# A nanobody against an archaeal ParE toxin

The nanobody covered a surface formed by the N-terminal strand and neighboring helices of ParE, the toxin of an archaeal parDE type II toxin-antitoxin system. The site combined hydrophobic side chains, exposed backbone and charged residues.

Target sequence: MFALQLSRTAQRALDKLPPNIARKIFTHLEELKRDPYRPRPLVDIAPVAGSENMYRLRVGKLRVEYEVDEKINIIKLLKIFSKKRKSDYR

Starting nanobody: QVQLQESGGGLVQPGGSLRLSCAASGLIDEILSMSWYRQAPGKERELVATTSFITGSTQYADSVKGRFTISRDNAKNTVSLQMNSLKPEDTAVYYCNLQAFVGGRFRQYWGQGTQVTVSS

The predicted pose of the binder on its target:
Amino acid sequence: MFALQLSRTAQRALDKLPPNIARKIFTHLEELKRDPYRPRPLVDIAPVAGSENMYRLRVGKLRVEYEVDEKINIIKLLKIFSKKRKSDYR
Amino acid sequence: QVQLQESGGGLVQPGGSLRLSCAASGLIDEILSMSWYRQAPGKERELVATTSFITGSTQYADSVKGRFTISRDNAKNTVSLQMNSLKPEDTAVYYCNLQAFVGGRFRQYWGQGTQVTVSS
């Protein structure tokens, strides 16, 4: 099991979310803490391209980027963001 | 206002035991986890033990496995750390950490720390 650590960026993003959305994210994160590498119900994850230790968790339209530090058993949340509408790139 | 009250630190001889407690008070919507960290002088703060109030899972740093036991009392919003077979390298300030929803928002709180000194 891992403990969560939030970057300042992730904390600020989380504080801007509606409370019910924040709670939904933490339902997923509590299950992620048991095994941050294995995809499963509530844990819709993939590696971030070009990184060996960064992953992205999907929760609805939200994305949580994290890295895993196995030496100290920490999952560090780096960013929390919504996928902007397919944005101007289509 | 949420506060963490740590207790149980002190001076013990090698091989001795201590029990730390941390009680969370104030208006808390839901506790997600409580953890113990420690920091020795000149070193980074490290995770010692953690327990999830949601899943019931516990985990320990390799250096304390088999010697330390974290336990929780959901009715009192309290976590304890039973520390047995203490060694000089366990000397540090021990900090309680709370992750919880407070006022509908995720918040993290740290205690002020309690000194544990293992010395002959």

Every structure and every change in binding described here was computed, not measured in the lab. Residues are numbered sequentially along each chain, without an antibody numbering scheme.

At the start, the binder's CDR3 reached the target's Leu4, Leu6, Leu14, Asp15 and Phe26, among others. CDR1 met the target's Arg23 and Phe26, and CDR2 met its Met1 and Glu30. Each round mutated the best design so far, called the template, and was compared with it.

## Round 1: p.Ser33Gly

The calculation strongly disfavored p.Ser33Gly. In the binder's CDR1, Ser33 had only grazed the target's Lys33, yet the glycine variant could not be placed reliably. So small a contact did not explain the loss, although glycine may have made the loop too flexible.

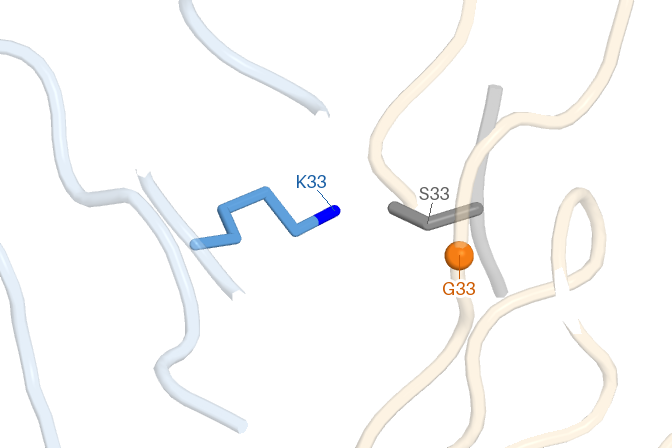
The binder's p.Ser33Gly beside the target's Lys33, with the old side chain in gray, the new in orange and target residues in blue. These views use one predicted model apiece and draw its polar contacts as dashes; a bond that most other predictions lack is treated as absent in the text.

## Round 2: p.Thr50Leu

For p.Thr50Leu, the predicted effect was large and negative. Thr50, in the binder's CDR2, had rested against the target's Met1, and with leucine no dependable pose emerged. Leucine is a plausible partner for methionine, but it may have been too long for the space that threonine filled.

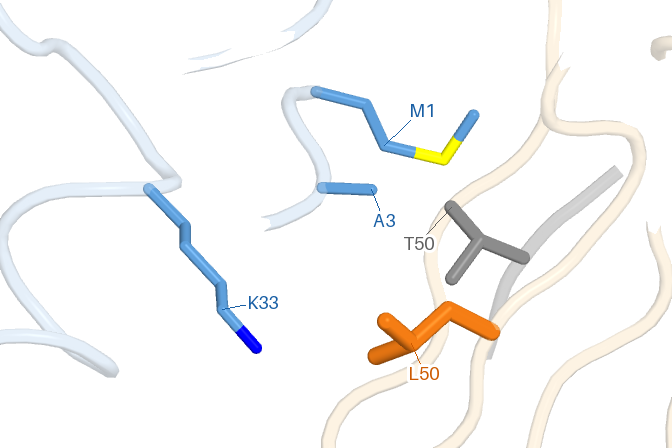
The p.Thr50Leu mutation with the target's Met1, Ala3 and Lys33.

## Round 3: p.Phe101Leu

The CDR3 mutation p.Phe101Leu was disfavored by the calculation. The binder's Phe101 had lain against the target's helical Ala22, Arg23 and Phe26, whereas the leucine variant's position was uncertain. Leucine kept the hydrophobic character but probably could not cover this patch as a flat ring did.

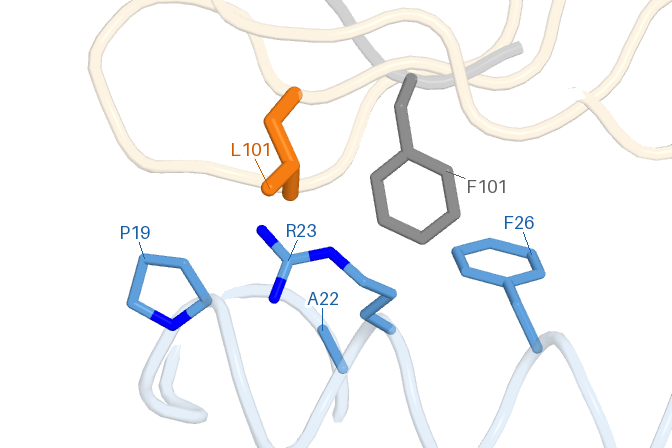
The p.Phe101Leu mutation with the target's Pro19, Ala22, Arg23 and Phe26.

## Round 4: p.Phe101Tyr

With p.Phe101Tyr, the predicted effect was strongly negative. Tyrosine retained the ring that had met the target's Ala22, Arg23 and Phe26, but it gave no trustworthy complex. The added hydroxyl may have lacked room or a hydrogen-bond partner, which suggested that an aromatic ring alone was not enough.

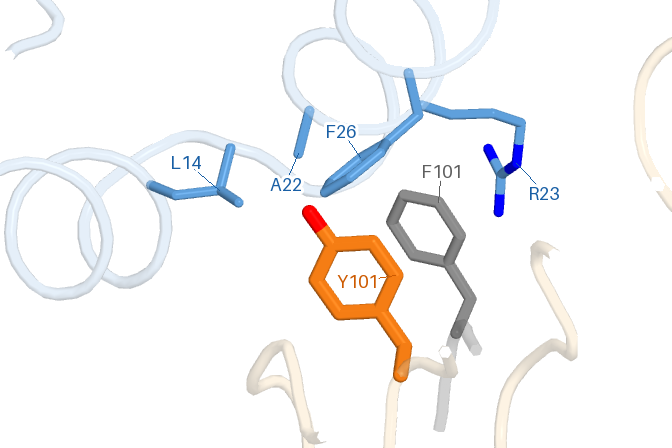
The p.Phe101Tyr mutation with the target's Leu14, Ala22, Arg23 and Phe26.

## Round 5: p.Phe106Arg

The mutation p.Phe106Arg was heavily disfavored. Phe106, in the binder's CDR3, had nestled among the target's Leu6, Leu14 and Phe26, bridging strand and helices. The arginine variant found no convincing placement, plausibly because a charged group is costly to bury among nonpolar side chains.

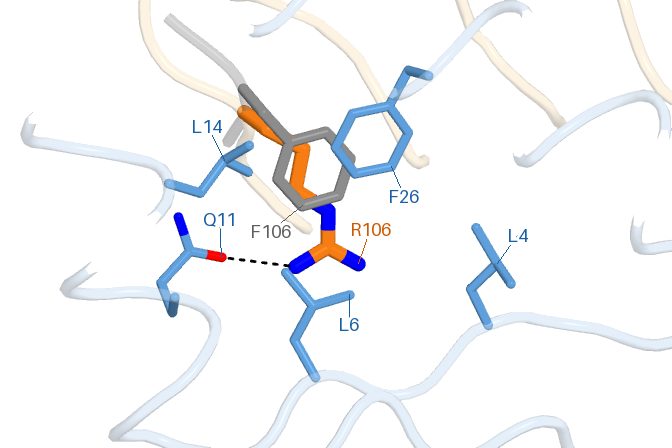
The p.Phe106Arg mutation with the target's Leu4, Leu6, Gln11, Leu14 and Phe26.

## Round 6: p.Ile54Val

The calculation favored p.Ile54Val, which became the template. Both isoleucine and valine at this CDR2 position leaned on the target's Glu30, so the contacts did not account for the gain. One methyl group fewer may have let the binder's loop sit more comfortably against the helix.

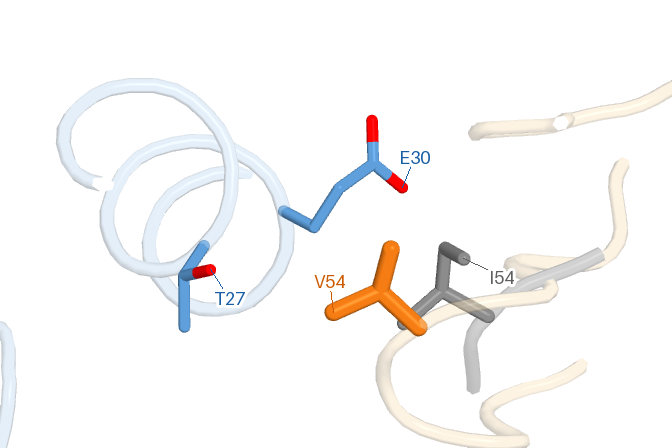
The p.Ile54Val mutation with the target's Thr27 and Glu30.

## Round 7: p.Arg105Tyr

A large negative effect was predicted for p.Arg105Tyr. In the template, CDR3 residue Arg105 had both touched the target's Asp15 and hydrogen-bonded to its backbone. Tyrosine kept the touch but lost the bond. It also removed a positive charge beside an acidic residue, and either loss could have mattered.

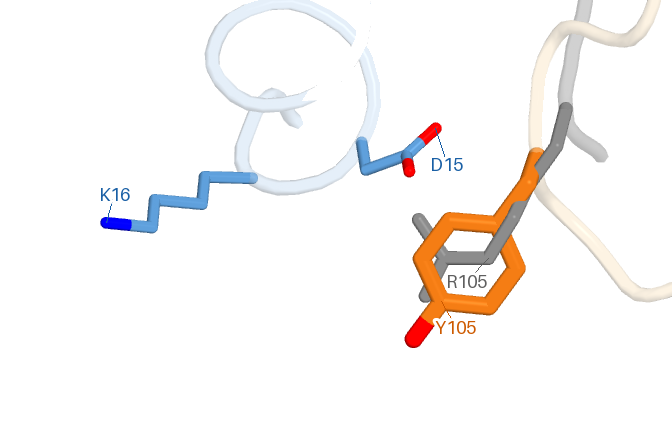
The p.Arg105Tyr mutation with the target's Asp15 and Lys16.

## Round 8: p.Ser33Gly

Repeated on the template carrying Val54, p.Ser33Gly was again strongly disfavored. The binder's Ser33 had made only glancing contact with the target's Glu30 and Lys33, and glycine once more left the pose unresolved. The repeat supported a role for serine in holding the shape of CDR1, without proving it.

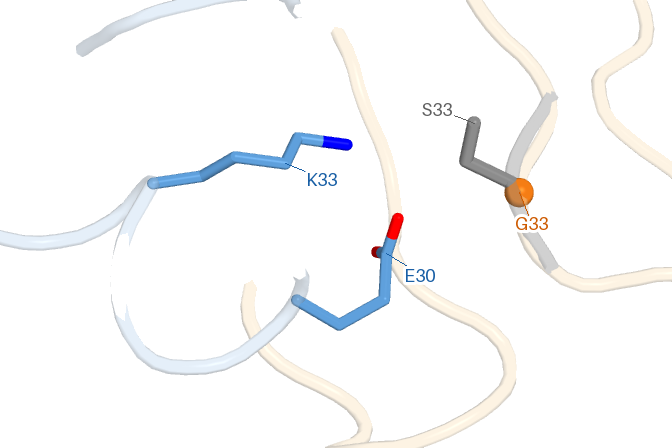
The p.Ser33Gly variant laid onto the earlier design's pose, with the target's Glu30 and Lys33.

## Round 9: p.Leu32Trp and p.Arg105Lys

Together, p.Leu32Trp and p.Arg105Lys had a positive predicted effect, and both entered the template. In CDR1, Leu32 had reached only the target's Phe26, while tryptophan spread across its Leu4, Phe26, Leu29, Glu30 and Lys33. In CDR3, lysine kept the positive charge and the hydrogen bond to the backbone of the target's Asp15, though it packed less against that residue.

New hydrogen bonds also joined the binder's Thr55 to the target's Glu30 and the binder's Gln108 to the target's Gln5. Neither mutation was made alone, so the gain could not be assigned to one.

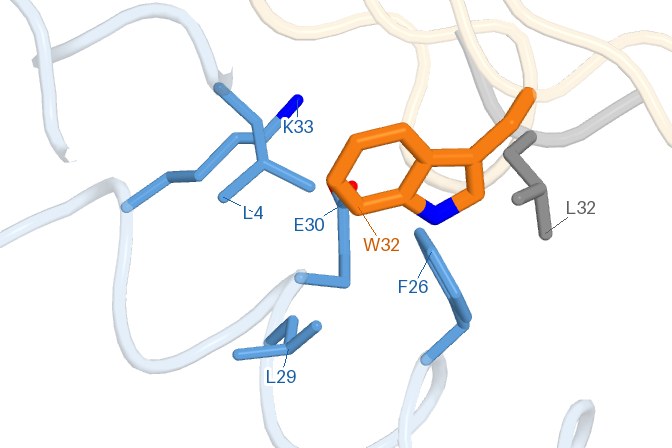
The p.Leu32Trp mutation with the target's Leu4, Phe26, Leu29, Glu30 and Lys33.

## Round 10: p.Val54Leu

The predicted effect of p.Val54Leu was negative. Leucine still lay against the target's Glu30, and the binder's framework Leu47 even gained contact with the target's Met1. The contacts offered no reason for the decline, but valine had now outperformed both larger aliphatic residues, suggesting limited room.

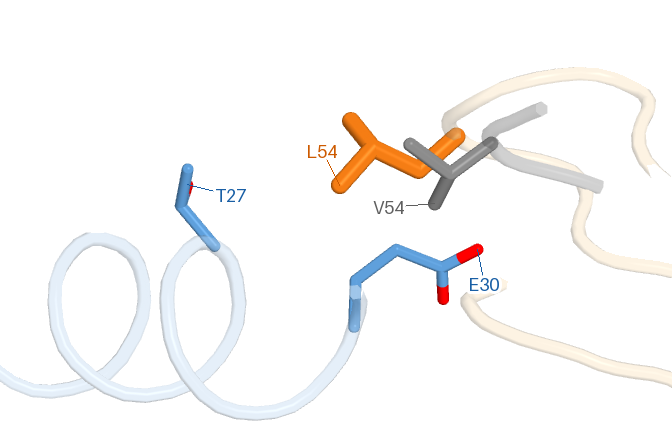
The p.Val54Leu mutation with the target's Thr27 and Glu30.

## Round 11: p.Phe101Tyr and p.Arg107Phe

The calculation heavily disfavored the CDR3 pair p.Phe101Tyr and p.Arg107Phe. Phe101 had covered the target's Ala22, Arg23 and Phe26, and Arg107 had formed a salt bridge with its Asp15. No reliable complex was obtained. Phenylalanine could not supply that salt bridge, but Tyr101 had already fared badly alone, so the cost of losing Arg107 remained unknown.

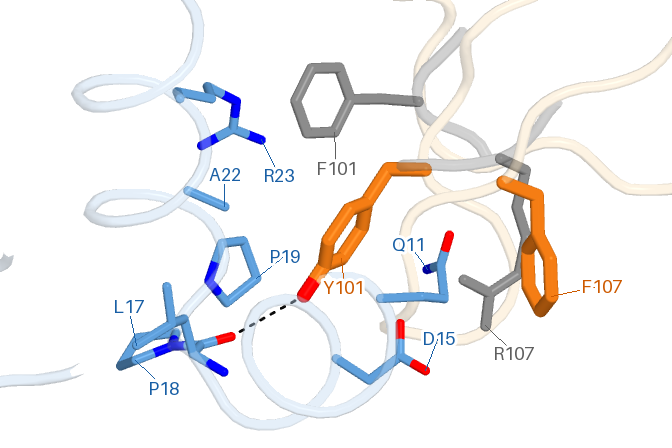
The p.Phe101Tyr and p.Arg107Phe mutations with nearby target residues, including Asp15, Ala22 and Arg23.

## Round 12: p.Phe101Leu

On the template carrying Trp32, Val54 and Lys105, p.Phe101Leu had a strongly negative predicted effect. The pose shifted, and leucine met the target's Pro19 in place of Ala22, Arg23 and Phe26.

The binder's Trp32 moved from the target's Leu4 and Leu29 to its Ala22 and Arg23, while the binder's Ser33 reached the target's Phe26. The salt bridge from the binder's Asp29 to the target's Arg23 was lost. The Phe101 ring therefore seemed to help fix the whole binder's position.

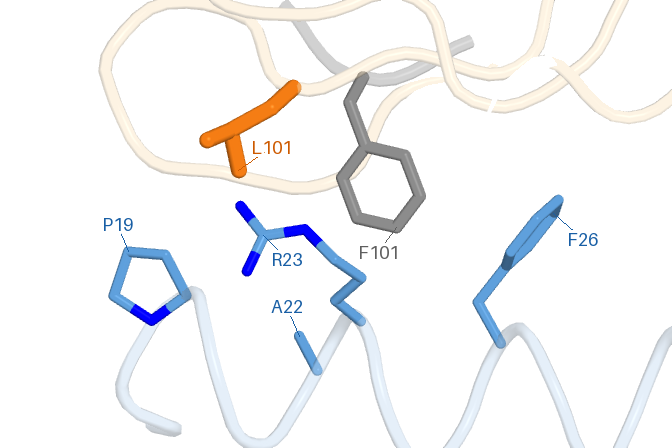
The p.Phe101Leu mutation with the target's Pro19, Ala22, Arg23 and Phe26.

## Round 13: p.Gln99Arg and p.Phe106Trp

Combining p.Gln99Arg with p.Phe106Trp in CDR3 was strongly disfavored by the calculation. Gln99 had hydrogen-bonded to the backbone of the target's Leu4. Phe106 had sat among the target's Leu6, Leu14 and Phe26, with its own backbone bonded to the target's Gln11. The variant could not be positioned with confidence. Both replacements were larger, and either might have crowded the interface.

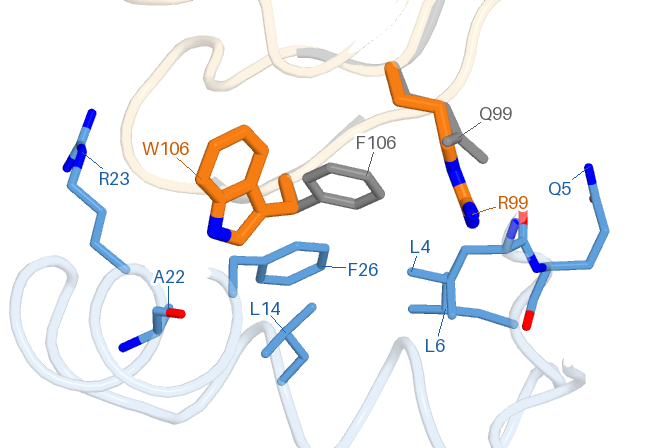
The variant with p.Gln99Arg and p.Phe106Trp laid onto the earlier design's pose, with target residues including Leu4, Leu6, Leu14 and Phe26.

## Round 14: p.Trp32Leu and p.Gln99Phe

For p.Trp32Leu with p.Gln99Phe, the predicted effect was large and negative. Leucine reduced the broad CDR1 contact to the target's Phe26 alone. Phe99 met the target's Leu6 and Phe26, but its side chain could not make glutamine's hydrogen bond to the Leu4 backbone.

The binder shifted, bringing its Ser33, Tyr37 and Glu44 against the target's Phe26, Ala3 and Ile72, respectively. Its Asp29 lost the salt bridge to the target's Arg23, and its Ser52 lost a hydrogen bond to the target's Glu30. Leu32 had supported the original pose in earlier designs, making Phe99 the likelier cause of the shift.

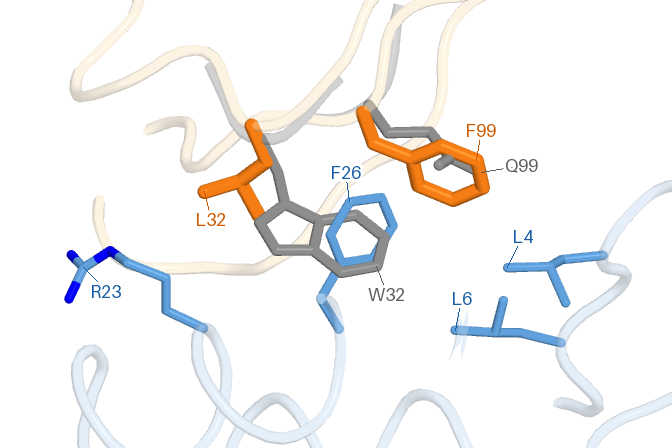
The p.Trp32Leu and p.Gln99Phe mutations, with the old binder laid onto the new pose beside the target's Leu4, Leu6, Arg23 and Phe26.

## Round 15: p.Val54Thr and p.Phe106Tyr

The pair p.Val54Thr and p.Phe106Tyr was heavily disfavored. Threonine turned valine's nonpolar contact with the target's Glu30 into a hydrogen bond. Tyr106 kept phenylalanine's contacts with the target's Leu6, Leu14 and Phe26, along with the backbone bond to its Gln11.

Elsewhere, the binder's Gln59 gained a hydrogen bond to the backbone of the target's Phe2, while the binder's Trp32 lost the target's Leu4, Leu29 and Lys33. A hydroxyl in the hydrophobic patch may have been costly, but the two mutations were not separated.

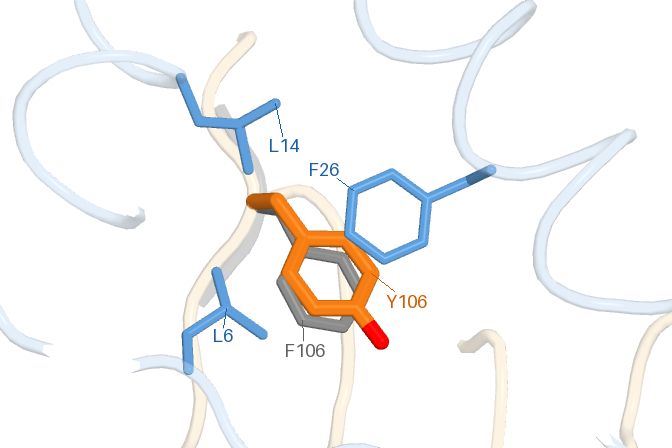
The p.Phe106Tyr mutation with the target's Leu6, Leu14 and Phe26.

## Round 16: p.Trp32Ile

The mutation p.Trp32Ile was favored by the calculation and became the template. Isoleucine kept contact with the target's Phe26 and Glu30 but gave up its Leu4, Leu29 and Lys33. The binder's Leu47 gained the target's Met1, its Tyr37 lost the target's Ile74, and the hydrogen bonds from its Thr55 and Gln108 disappeared.

This smaller footprint did not explain the gain. A compact, beta-branched side chain may have fitted the helix better, and tryptophan's reach was evidently not required.

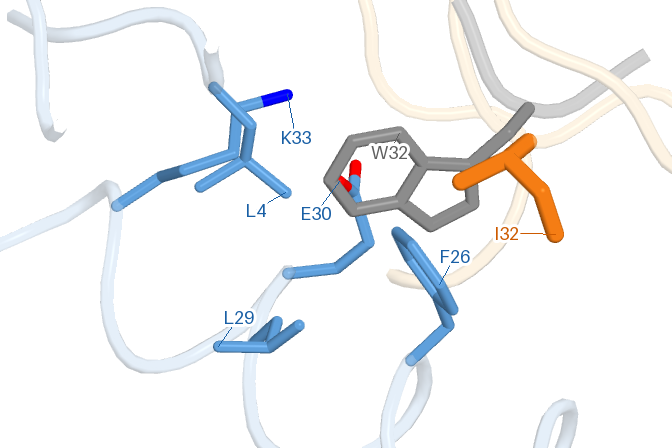
The p.Trp32Ile mutation with the target's Leu4, Phe26, Leu29, Glu30 and Lys33.

## Round 17: p.Phe101Val

A strongly negative effect was predicted for p.Phe101Val. The binder's Phe101 had still spanned the target's Ala22, Arg23 and Phe26, and with valine no credible pose was found. Like leucine, valine probably left too much of that patch uncovered.

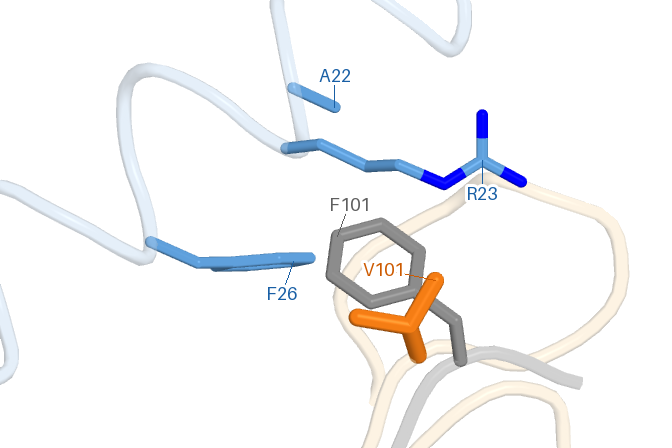
The p.Phe101Val mutation with the target's Ala22, Arg23 and Phe26.

## Round 18: p.Gln99Phe

On its own, p.Gln99Phe was strongly disfavored. It removed the amide that had hydrogen-bonded to the backbone of the target's Leu4, and the binder's placement became uncertain. A bulky ring probably left that stretch of strand without a polar partner, consistent with the shift in round 14.

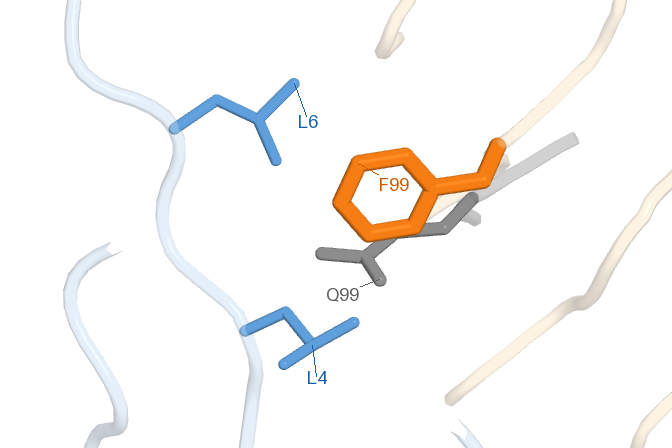
The p.Gln99Phe mutation with the target's Leu4 and Leu6.

## The resulting design

The best design overall came from round 16 and differed from the start by p.Leu32Ile, p.Ile54Val and p.Arg105Lys. The calculation favored it by a large margin over the starting nanobody, and its interface was predicted with confidence.

Final nanobody: QVQLQESGGGLVQPGGSLRLSCAASGLIDEIISMSWYRQAPGKERELVATTSFVTGSTQYADSVKGRFTISRDNAKNTVSLQMNSLKPEDTAVYYCNLQAFVGGKFRQYWGQGTQVTVSS

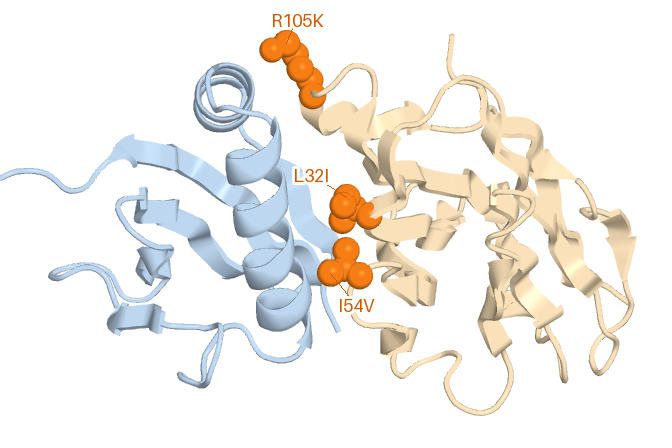
The whole final complex, with the target in pale blue, the binder in pale orange and side chains that differ from the start as orange spheres.

## What the predictions favored against this target

CDR3 carried the center of the interface. The predictions favored phenylalanine at binder position 101, against the target's Ala22, Arg23 and Phe26, and at 106, against its Leu6, Leu14 and Phe26. Beside them, the binder's Gln99 supplied a hydrogen bond to the target's Leu4 backbone.

Compact side chains were preferred around this center: the binder's Ile32 on the target's Phe26 and Glu30, Val54 on that same Glu30, and Thr50 on the target's Met1. Serine was preferred to glycine at binder position 33.

Complementary charges flanked the site. The binder's Lys105 lay against the target's Asp15, and its Arg107 formed a salt bridge to that residue. The binder's Asp29 and Glu30 paired with the target's Arg23. Of these charged positions, only 105 was mutated alone.

The predictions argued against leucine, valine or tyrosine at binder position 101, arginine at 106, phenylalanine at 99, tyrosine at 105, and leucine at 50 or 54. Tryptophan or tyrosine at 106, arginine at 99, threonine at 54 and phenylalanine at 107 were disfavored only in pairs, so the case against each was weaker. Overall, the predictions favored keeping the two phenylalanines and the glutamine and making modest changes around them, since extra contacts alone did not reliably improve a design.